Client: The target is a toxin from Pseudomonadota: MHFDRYQLTPLAEADLEEIWVYTLREWSLDQANSYIHDVIDAFEGLKDGSKRGRPTDIRAGYFKYAVGSHVIYFQEQGKNLLVIRVLHGRMDVTRHL

The starting binder is a nanobody, numbered sequentially along its chain: DVQLVESGGGLVQPGGSLRLSCAASGDILVPIRMGWYRQAPGKQRELVATILFTDLITYADSVKGRFTISRDNAKNTVYLQMNSLRPEDTAVYYCNAKVVNRDLIVDDYWGQGTLVTVSS

Predicted complex (target, then binder):
């Protein structure tokens, strides 16, 4: 499946900012930029259909896709892909979705 | 510290265009998010547009197709091109930036605002 566009919720935007700042503080600017580009590439792959999410068991209509140490949670809204959150893989998703 | 300086506001007729600029200066490693908010008399401040360091852009529905946000990273400057202006676009426009400084501290900053008036 492919989509015309993707959008991030405000929480998903904050998730990216936190991931970038955390990676900058713990590693380097170059590594923070590289990691975030990997996440953005995953958004693009989900949009164009080259990457495929899996349904979640948390909520009907939600999908997930793993990238690095994080999991992208998203919804399909017609031809729009809505990124709900980008959470660390060890987080308890029931408390954050 | 960080300062945001807006420019480009003024009086314009309906259907006209304006371009707002906001330059950020001071202790800036990366402007994580820059954007524009507006507040009309008697209304709450509302989002107009934001651009993330990743170039992901968000617009308010009321301005989609008429306004364009862009940035110049070398100058830490964000722009708002406003076309097809309407009387309801009349407001004080505020620049906002979320900045990581060179000590890796994250903070939000606001400009003082620039008035945009759209009337015949």
């Amino acid at each position: 499946m492919h989509f015309d566009r993707y959008q991030l919720t405000p929480l998903a935007e904050a998730d990216l900012e936190e991931i970038w700042v955390y990676t900058l503080r713990e590693w380097s600017l170059d590594q923070a930029n590289s990691y975030i580009h990997d996440v953005i590439d995953a958004f693009e792959g989900l949009k164009d259909g080259s990457k495929r999410g899996r349904p979640t068991d948390i909520r009907a209509g939600y999908f997930k896709y793993a990238v690095g140490s994080h999991v992208i949670y998203f919804q399909e809204q017609g031809k729009n892909l809505l990124v709900i959150r980008v959470l660390h893989g060890r987080m308890d998703v029931t408390r954050h979705l | 510290d960080v300062q945001l300086v807006e420019s480009g506001g003024g009086l314009v007729q309906p259907g006209g265009s304006l371009r707002l600029s906001c330059a950020a200066s001071g202790d800036i490693l990366v402007p994580i998010r820059m954007g524009w908010y507006r507040q009309a008399p008697g209304k709450q401040r509302e989002l107009v547009a934001t651009i993330l360091f990743t170039d992901l852009i968000t617009y308010a529905d009321s301005v989609k197709g008429r306004f364009t946000i862009s940035r110049d990273n070398a100058k830490n400057t964000v722009y708002l091109q406003m076309n097809s202006l309407r009387p309801e676009d009349t407001a004080v426009y505020y620049c906002n930036a979320k900045v990581v400084n060179r000590d890796l501290i994250v903070d939000d900053y606001w400009g003082q605002g620039t008035l945009v008036t759209v009337s015949s």

Consultant: All structures and binding changes here are computed predictions, not laboratory measurements.

Client: Would proline in place of the binder's Phe53 be worth keeping?

Consultant: No, predicted binding declines. This CDR2 ring rests against the target's Trp20 and Ile36, and the mutant has no reliable bound position. Proline probably cannot cover that hydrophobic patch.

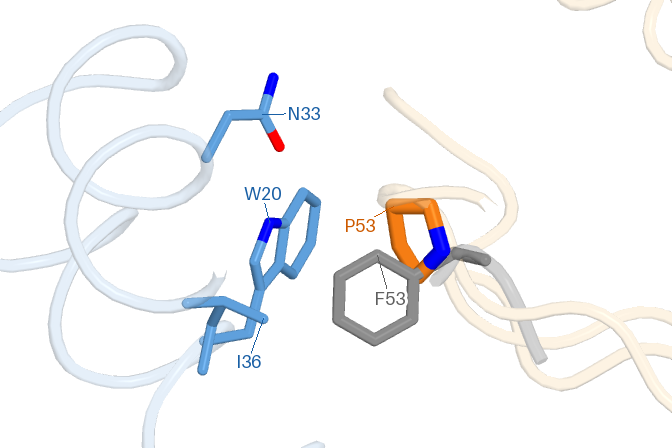
Proline in place of Phe53 near target Trp20, Asn33 and Ile36, with the old side chain gray, the new one orange and target residues blue. The close-ups each come from a single predicted structure, whose polar contacts are dashed; a bond that most other predictions lack is treated as absent in the text.

Client: Does proline in place of Ile32 make the nanobody bind more tightly?

Consultant: No, binding is predicted to be weaker. Ile32 in CDR1 touches target Glu17 and Trp20, whereas the mutant cannot be placed confidently. Proline may distort the loop as well as remove useful packing.

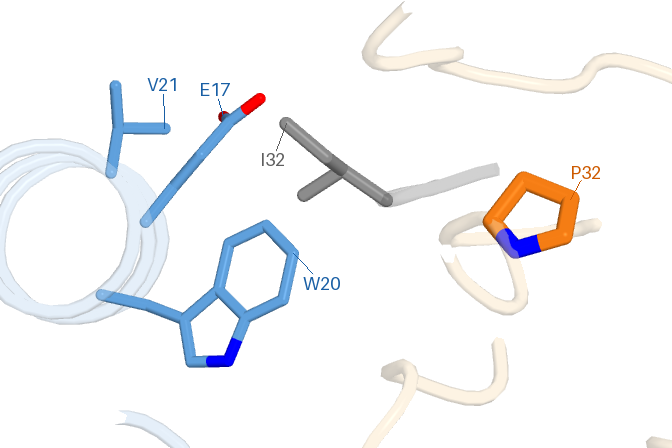
Proline in place of Ile32, near target Glu17, Trp20 and Val21.

Client: Does phenylalanine in place of the binder's Thr58 weaken or strengthen the association?

Consultant: It weakens the modelled association. Thr58 in CDR2 hydrogen-bonds to target Glu13. The mutant's contacts are uncertain, but a bulky ring with no hydroxyl seems a poor partner for that carboxylate.

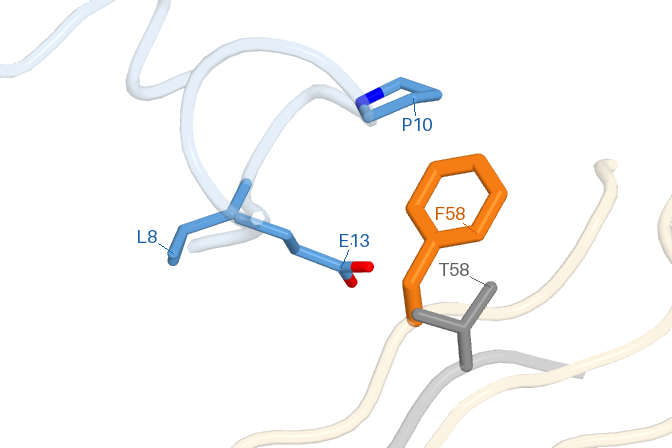
Phenylalanine in place of Thr58, near target Leu8, Pro10 and Glu13.

Client: Is serine in place of the binder's Val30 a gain or a loss?

Consultant: A predicted gain, so this mutant becomes the parent. Serine keeps this CDR1 position against target Trp20. In CDR3, Lys98 now packs against target Glu17, and Val100 against target Trp20 and Leu24. The smaller residue may let the neighboring loop settle closer.

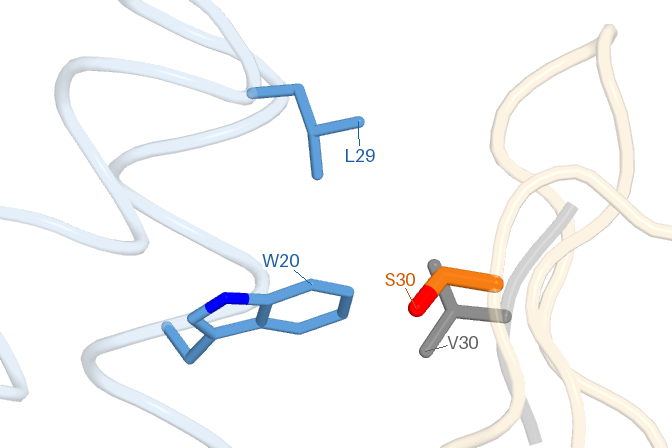
Serine in place of Val30, near target Trp20 and Leu29.

Client: Would glycine in place of that new Ser30 be worth adopting?

Consultant: No, computed binding falls. Serine touches target Trp20, while glycine leaves the binding arrangement in doubt. A small side chain seems useful here, but having none may sacrifice the contact and loosen the loop.

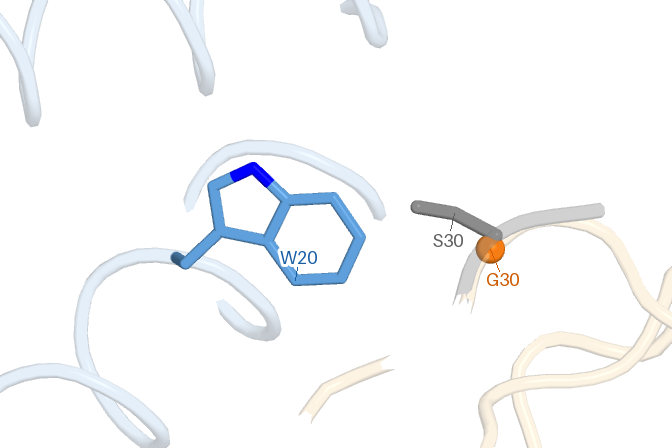
Glycine in place of Ser30, near target Trp20.

Client: With glutamine in place of Phe53 and lysine in place of Leu56, does the mutant bind more tightly than the parent?

Consultant: No, predicted binding is far weaker. The parent's Phe53 meets target Glu17, Trp20 and Ile36, and its Leu56 meets Tyr6 and Leu8 on a target strand. No convincing complex emerges for the mutant. Polar groups probably suit these largely nonpolar patches poorly, though neither change can be blamed alone.

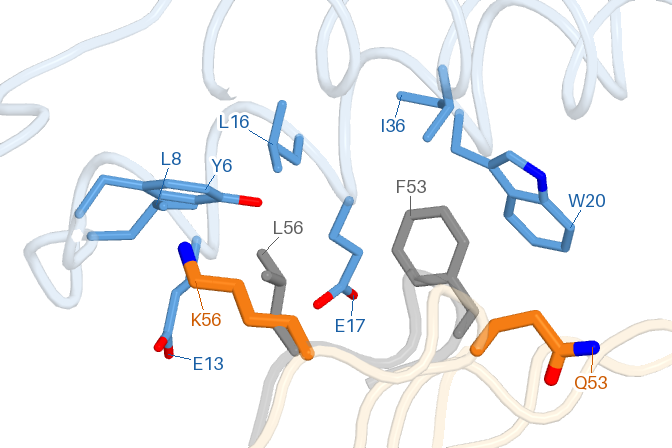
Glutamine in place of Phe53 and lysine in place of Leu56, laid onto the parent's pose near target Tyr6, Leu8, Trp20 and Ile36.

Client: Does glycine in place of the binder's Leu104 strengthen or weaken the association?

Consultant: It is predicted to weaken it greatly. Leu104 in CDR3 lies against target Leu24 and Arg25, with a backbone hydrogen bond to the latter. The mutant has no dependable placement, perhaps because glycine removes the packing and makes that backbone too mobile.

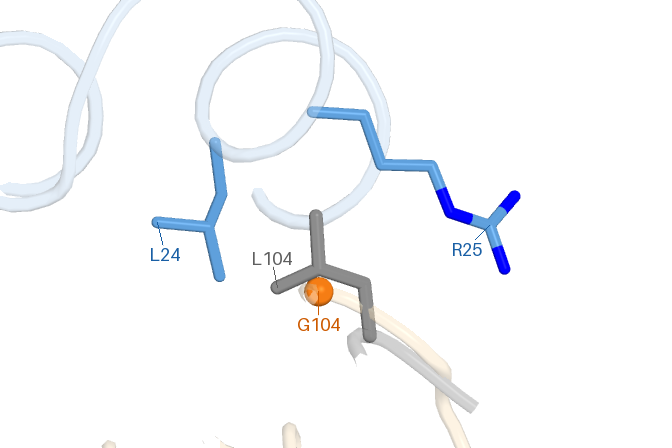
Glycine in place of Leu104, near target Leu24 and Arg25.

Client: Is aspartate in place of the binder's Lys98 a gain or a loss?

Consultant: A loss, by the prediction. Lys98 packs against target Glu17 and forms a salt bridge with it. The mutant's interface is unresolved, but reversing the charge plausibly turns attraction into repulsion.

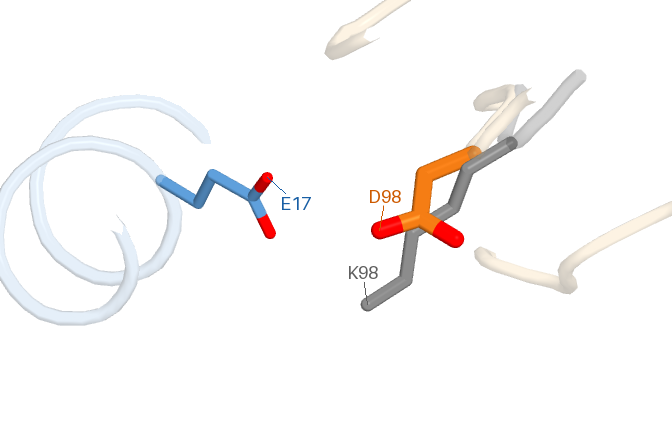
Aspartate in place of Lys98, near target Glu17.

Client: Would threonine in place of the binder's Val100 be worth keeping?

Consultant: No, expected binding drops sharply. Val100 sits against target Trp20 and Leu24, and the mutant finds no clear position on the target. Threonine has nearly the same shape, which suggests that its hydroxyl is unwelcome on this hydrophobic surface.

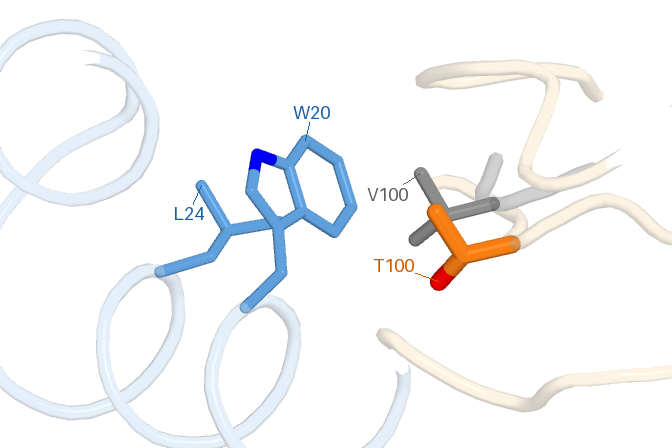
Threonine in place of Val100, near target Trp20 and Leu24.

Client: Does the nanobody bind more tightly with glutamate in place of Arg33 and asparagine in place of Phe53?

Consultant: No, modelled binding is much weaker. Arg33 in CDR1 forms a salt bridge with target Glu17, and the parent's Phe53 covers target Trp20 and Ile36. The mutant yields no trustworthy contacts. Charge repulsion and lost packing could both contribute.

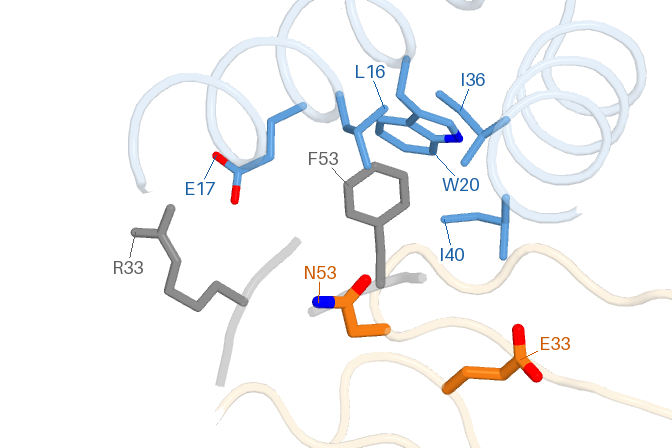
Glutamate in place of Arg33 and asparagine in place of Phe53, near target Glu17, Trp20 and Ile36.

Client: Does arginine in place of the binder's Asp55 weaken or strengthen the association?

Consultant: It greatly strengthens the predicted association, and this mutant becomes the parent. The CDR2 aspartate has no steady partner, whereas arginine packs against target His37 and Ile40, hydrogen-bonds to that histidine and forms a salt bridge with target Asp41. Its reach and positive charge appear to suit this acidic stretch of helix. Among other shifts, binder Phe53 reaches target Leu16, and binder Leu56 replaces Thr54 as a partner of target Ile40.

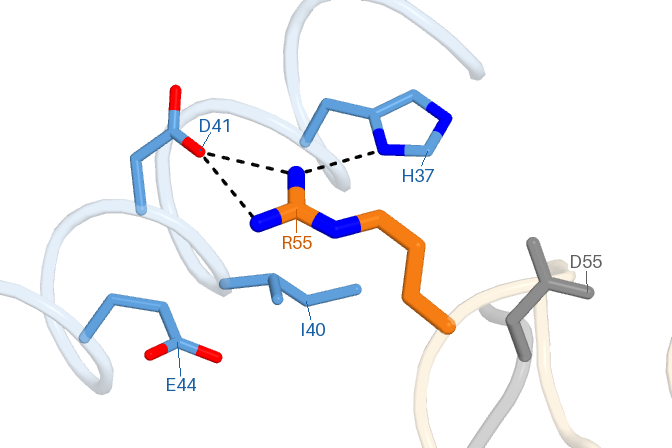
Arginine in place of Asp55, near target His37, Ile40, Asp41 and Glu44.

Client: Would you call asparagine in place of the binder's Arg33 a gain or a loss?

Consultant: A large predicted loss. The salt bridge to target Glu17 disappears, and asparagine makes no lasting contact, probably being too short and lacking the charge. Binder Arg55 also loses its hydrogen bond to target His37.

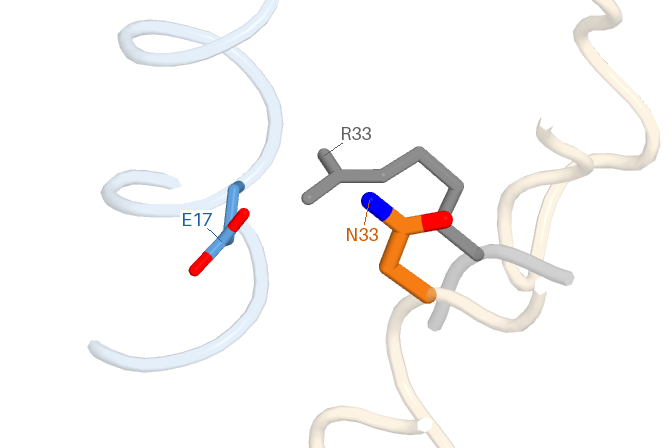
Asparagine in place of Arg33, near target Glu17.

Client: Would glycine in place of Thr54 and lysine in place of Leu104 be worth keeping in the binder?

Consultant: Yes, computed binding improves, and both pass into the parent. Thr54 only grazes target His37, and glycine has no stable contact. Lysine preserves the packing against target Leu24 and Arg25, presumably through its long hydrocarbon stem, along with the backbone hydrogen bond. Binder Arg33 adds a salt bridge to target Glu13. Neither change can take the credit alone.

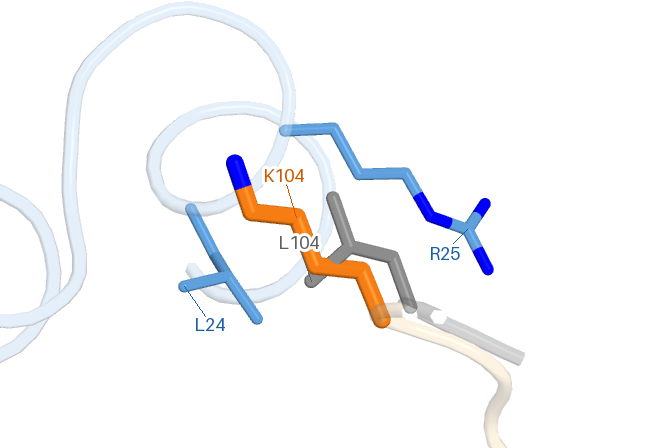
Lysine in place of Leu104, near target Leu24 and Arg25.

Client: With serine in place of Arg55 and tryptophan in place of Val100, does the mutant bind more tightly than the parent?

Consultant: No, binding is predicted to be far weaker. Serine merely brushes target His37 and Ile40, without arginine's salt bridge or hydrogen bond. Tryptophan still meets target Trp20 and Leu24 and adds Val21, but binder Lys104 loses its packing against target Leu24 and its backbone bond to target Arg25. Either change could be responsible.

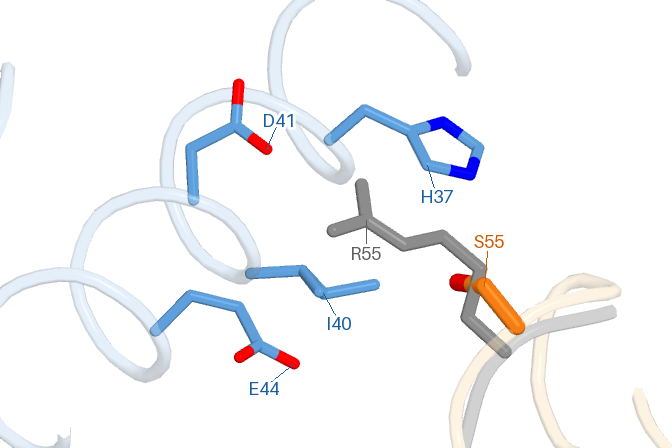
Serine in place of Arg55, near target His37, Ile40, Asp41 and Glu44.

Client: Does leucine in place of the binder's Ile32 strengthen or weaken the association?

Consultant: Neither; predicted binding is about the same, so the parent keeps isoleucine. Both isomers rest against target Glu17 and Trp20, apparently filling the space similarly. Binder Ser30 gains contact with target Leu29, while binder Arg33 loses its bridge to target Glu13.

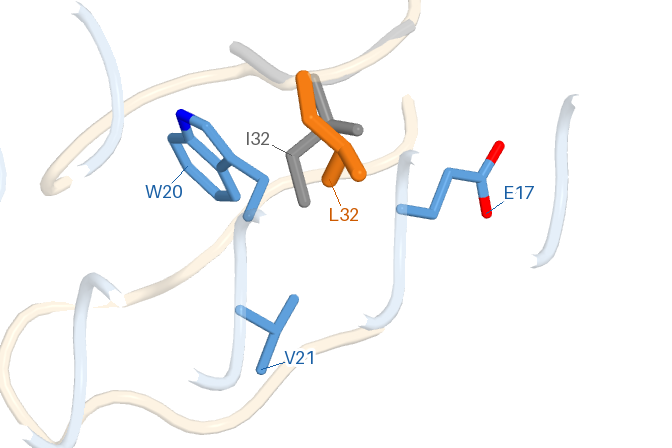
Leucine in place of Ile32, near target Glu17, Trp20 and Val21.

Client: Is phenylalanine in place of the binder's Arg55 a gain or a loss?

Consultant: A large loss in modelled binding. The ring still lies against target His37 and Ile40, but the hydrogen bond and the salt bridge to target Asp41 are gone, as is some packing elsewhere. Bulk alone seems unable to replace arginine's charged tip.

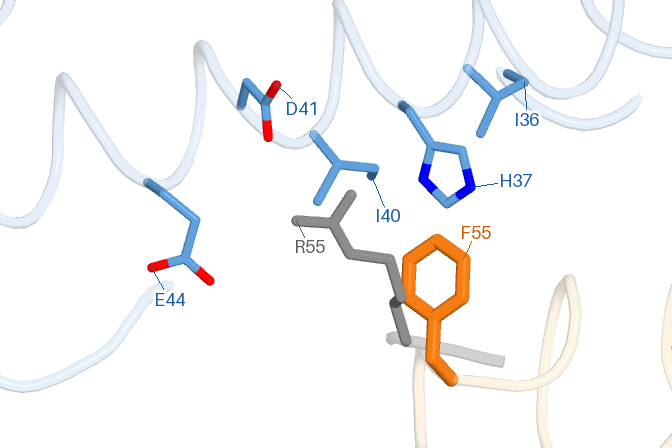
Phenylalanine in place of Arg55, near target His37, Ile40 and Asp41.

Client: Would valine in place of the binder's Phe53 be worth adopting?

Consultant: No, predicted binding declines steeply. Valine retains target Trp20 and Ile36 but no longer reaches Leu16 or Glu17, and binder Arg55 loses its hydrogen bond. The site appears to need the ring's breadth as well as its hydrophobicity.

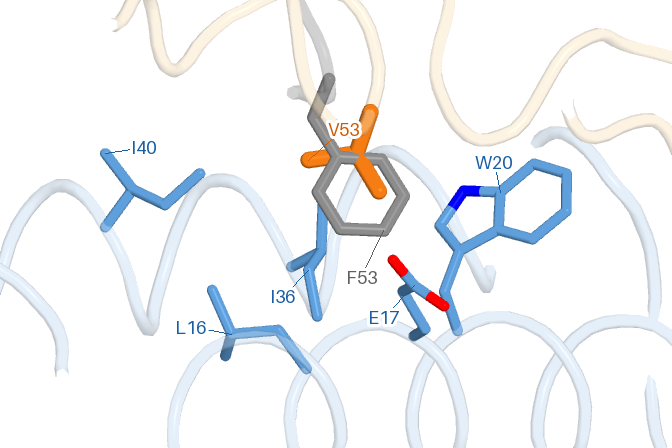
Valine in place of Phe53, near target Leu16, Glu17, Trp20 and Ile36.

Client: Does the nanobody bind more tightly with phenylalanine in place of its Leu29 and histidine in place of its Arg55?

Consultant: No, expected binding is much weaker. In CDR1, phenylalanine touches target Leu24 and Leu29, just as leucine does. Histidine keeps only target Ile40, losing His37 and Asp41. That points toward the histidine, although the changes are not separated.

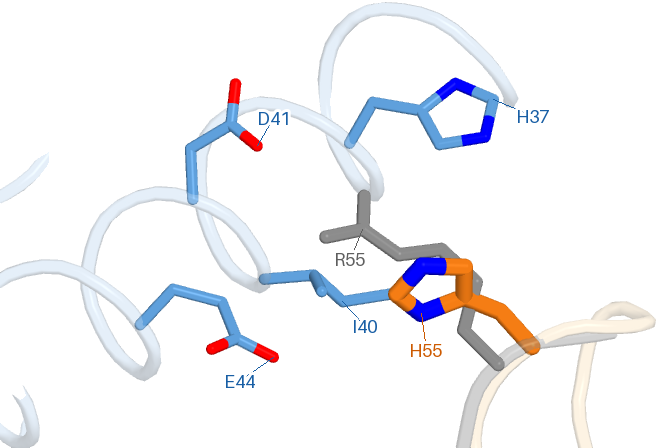
Histidine in place of Arg55, near target His37, Ile40, Asp41 and Glu44.

Client: Which design is best overall?

Consultant: The one with serine in place of Val30, glycine in place of Thr54, arginine in place of Asp55 and lysine in place of Leu104. Its interface is confidently modelled, and its predicted binding is far better than the starting nanobody's: DVQLVESGGGLVQPGGSLRLSCAASGDILSPIRMGWYRQAPGKQRELVATILFGRLITYADSVKGRFTISRDNAKNTVYLQMNSLRPEDTAVYYCNAKVVNRDKIVDDYWGQGTLVTVSS

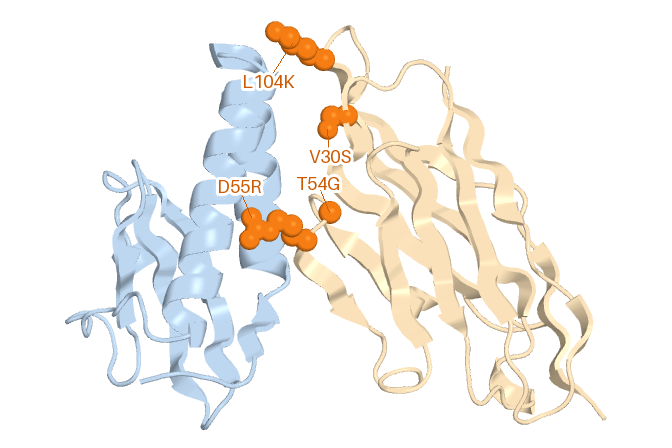
The whole final complex, with the target pale blue, the binder pale orange and side chains that differ from the start as orange spheres.

Client: What does this target want from a binder?

Consultant: The predictions favor hydrophobic packing flanked by positive charges. On the binder, that means a broad ring at 53, isoleucine or leucine at 32 and nonpolar valine at 100, all around target Trp20, with small serine at 30. Binder Leu56 covers target Tyr6, Leu8, Ile40 and Phe43, while position 104 needs a side chain long enough to lie against target Leu24 and Arg25.

Among the polar contacts, they favor binder Arg55 facing target His37 and Asp41, binder Arg33 and Lys98 facing target Glu17, and binder Thr58 hydrogen-bonding to target Glu13. They argue against neutralizing or reversing those binder charges, and against proline at 32 or 53, glycine at 30 or 104, a bulky ring at 58, a smaller residue at 53 and a polar one at 100.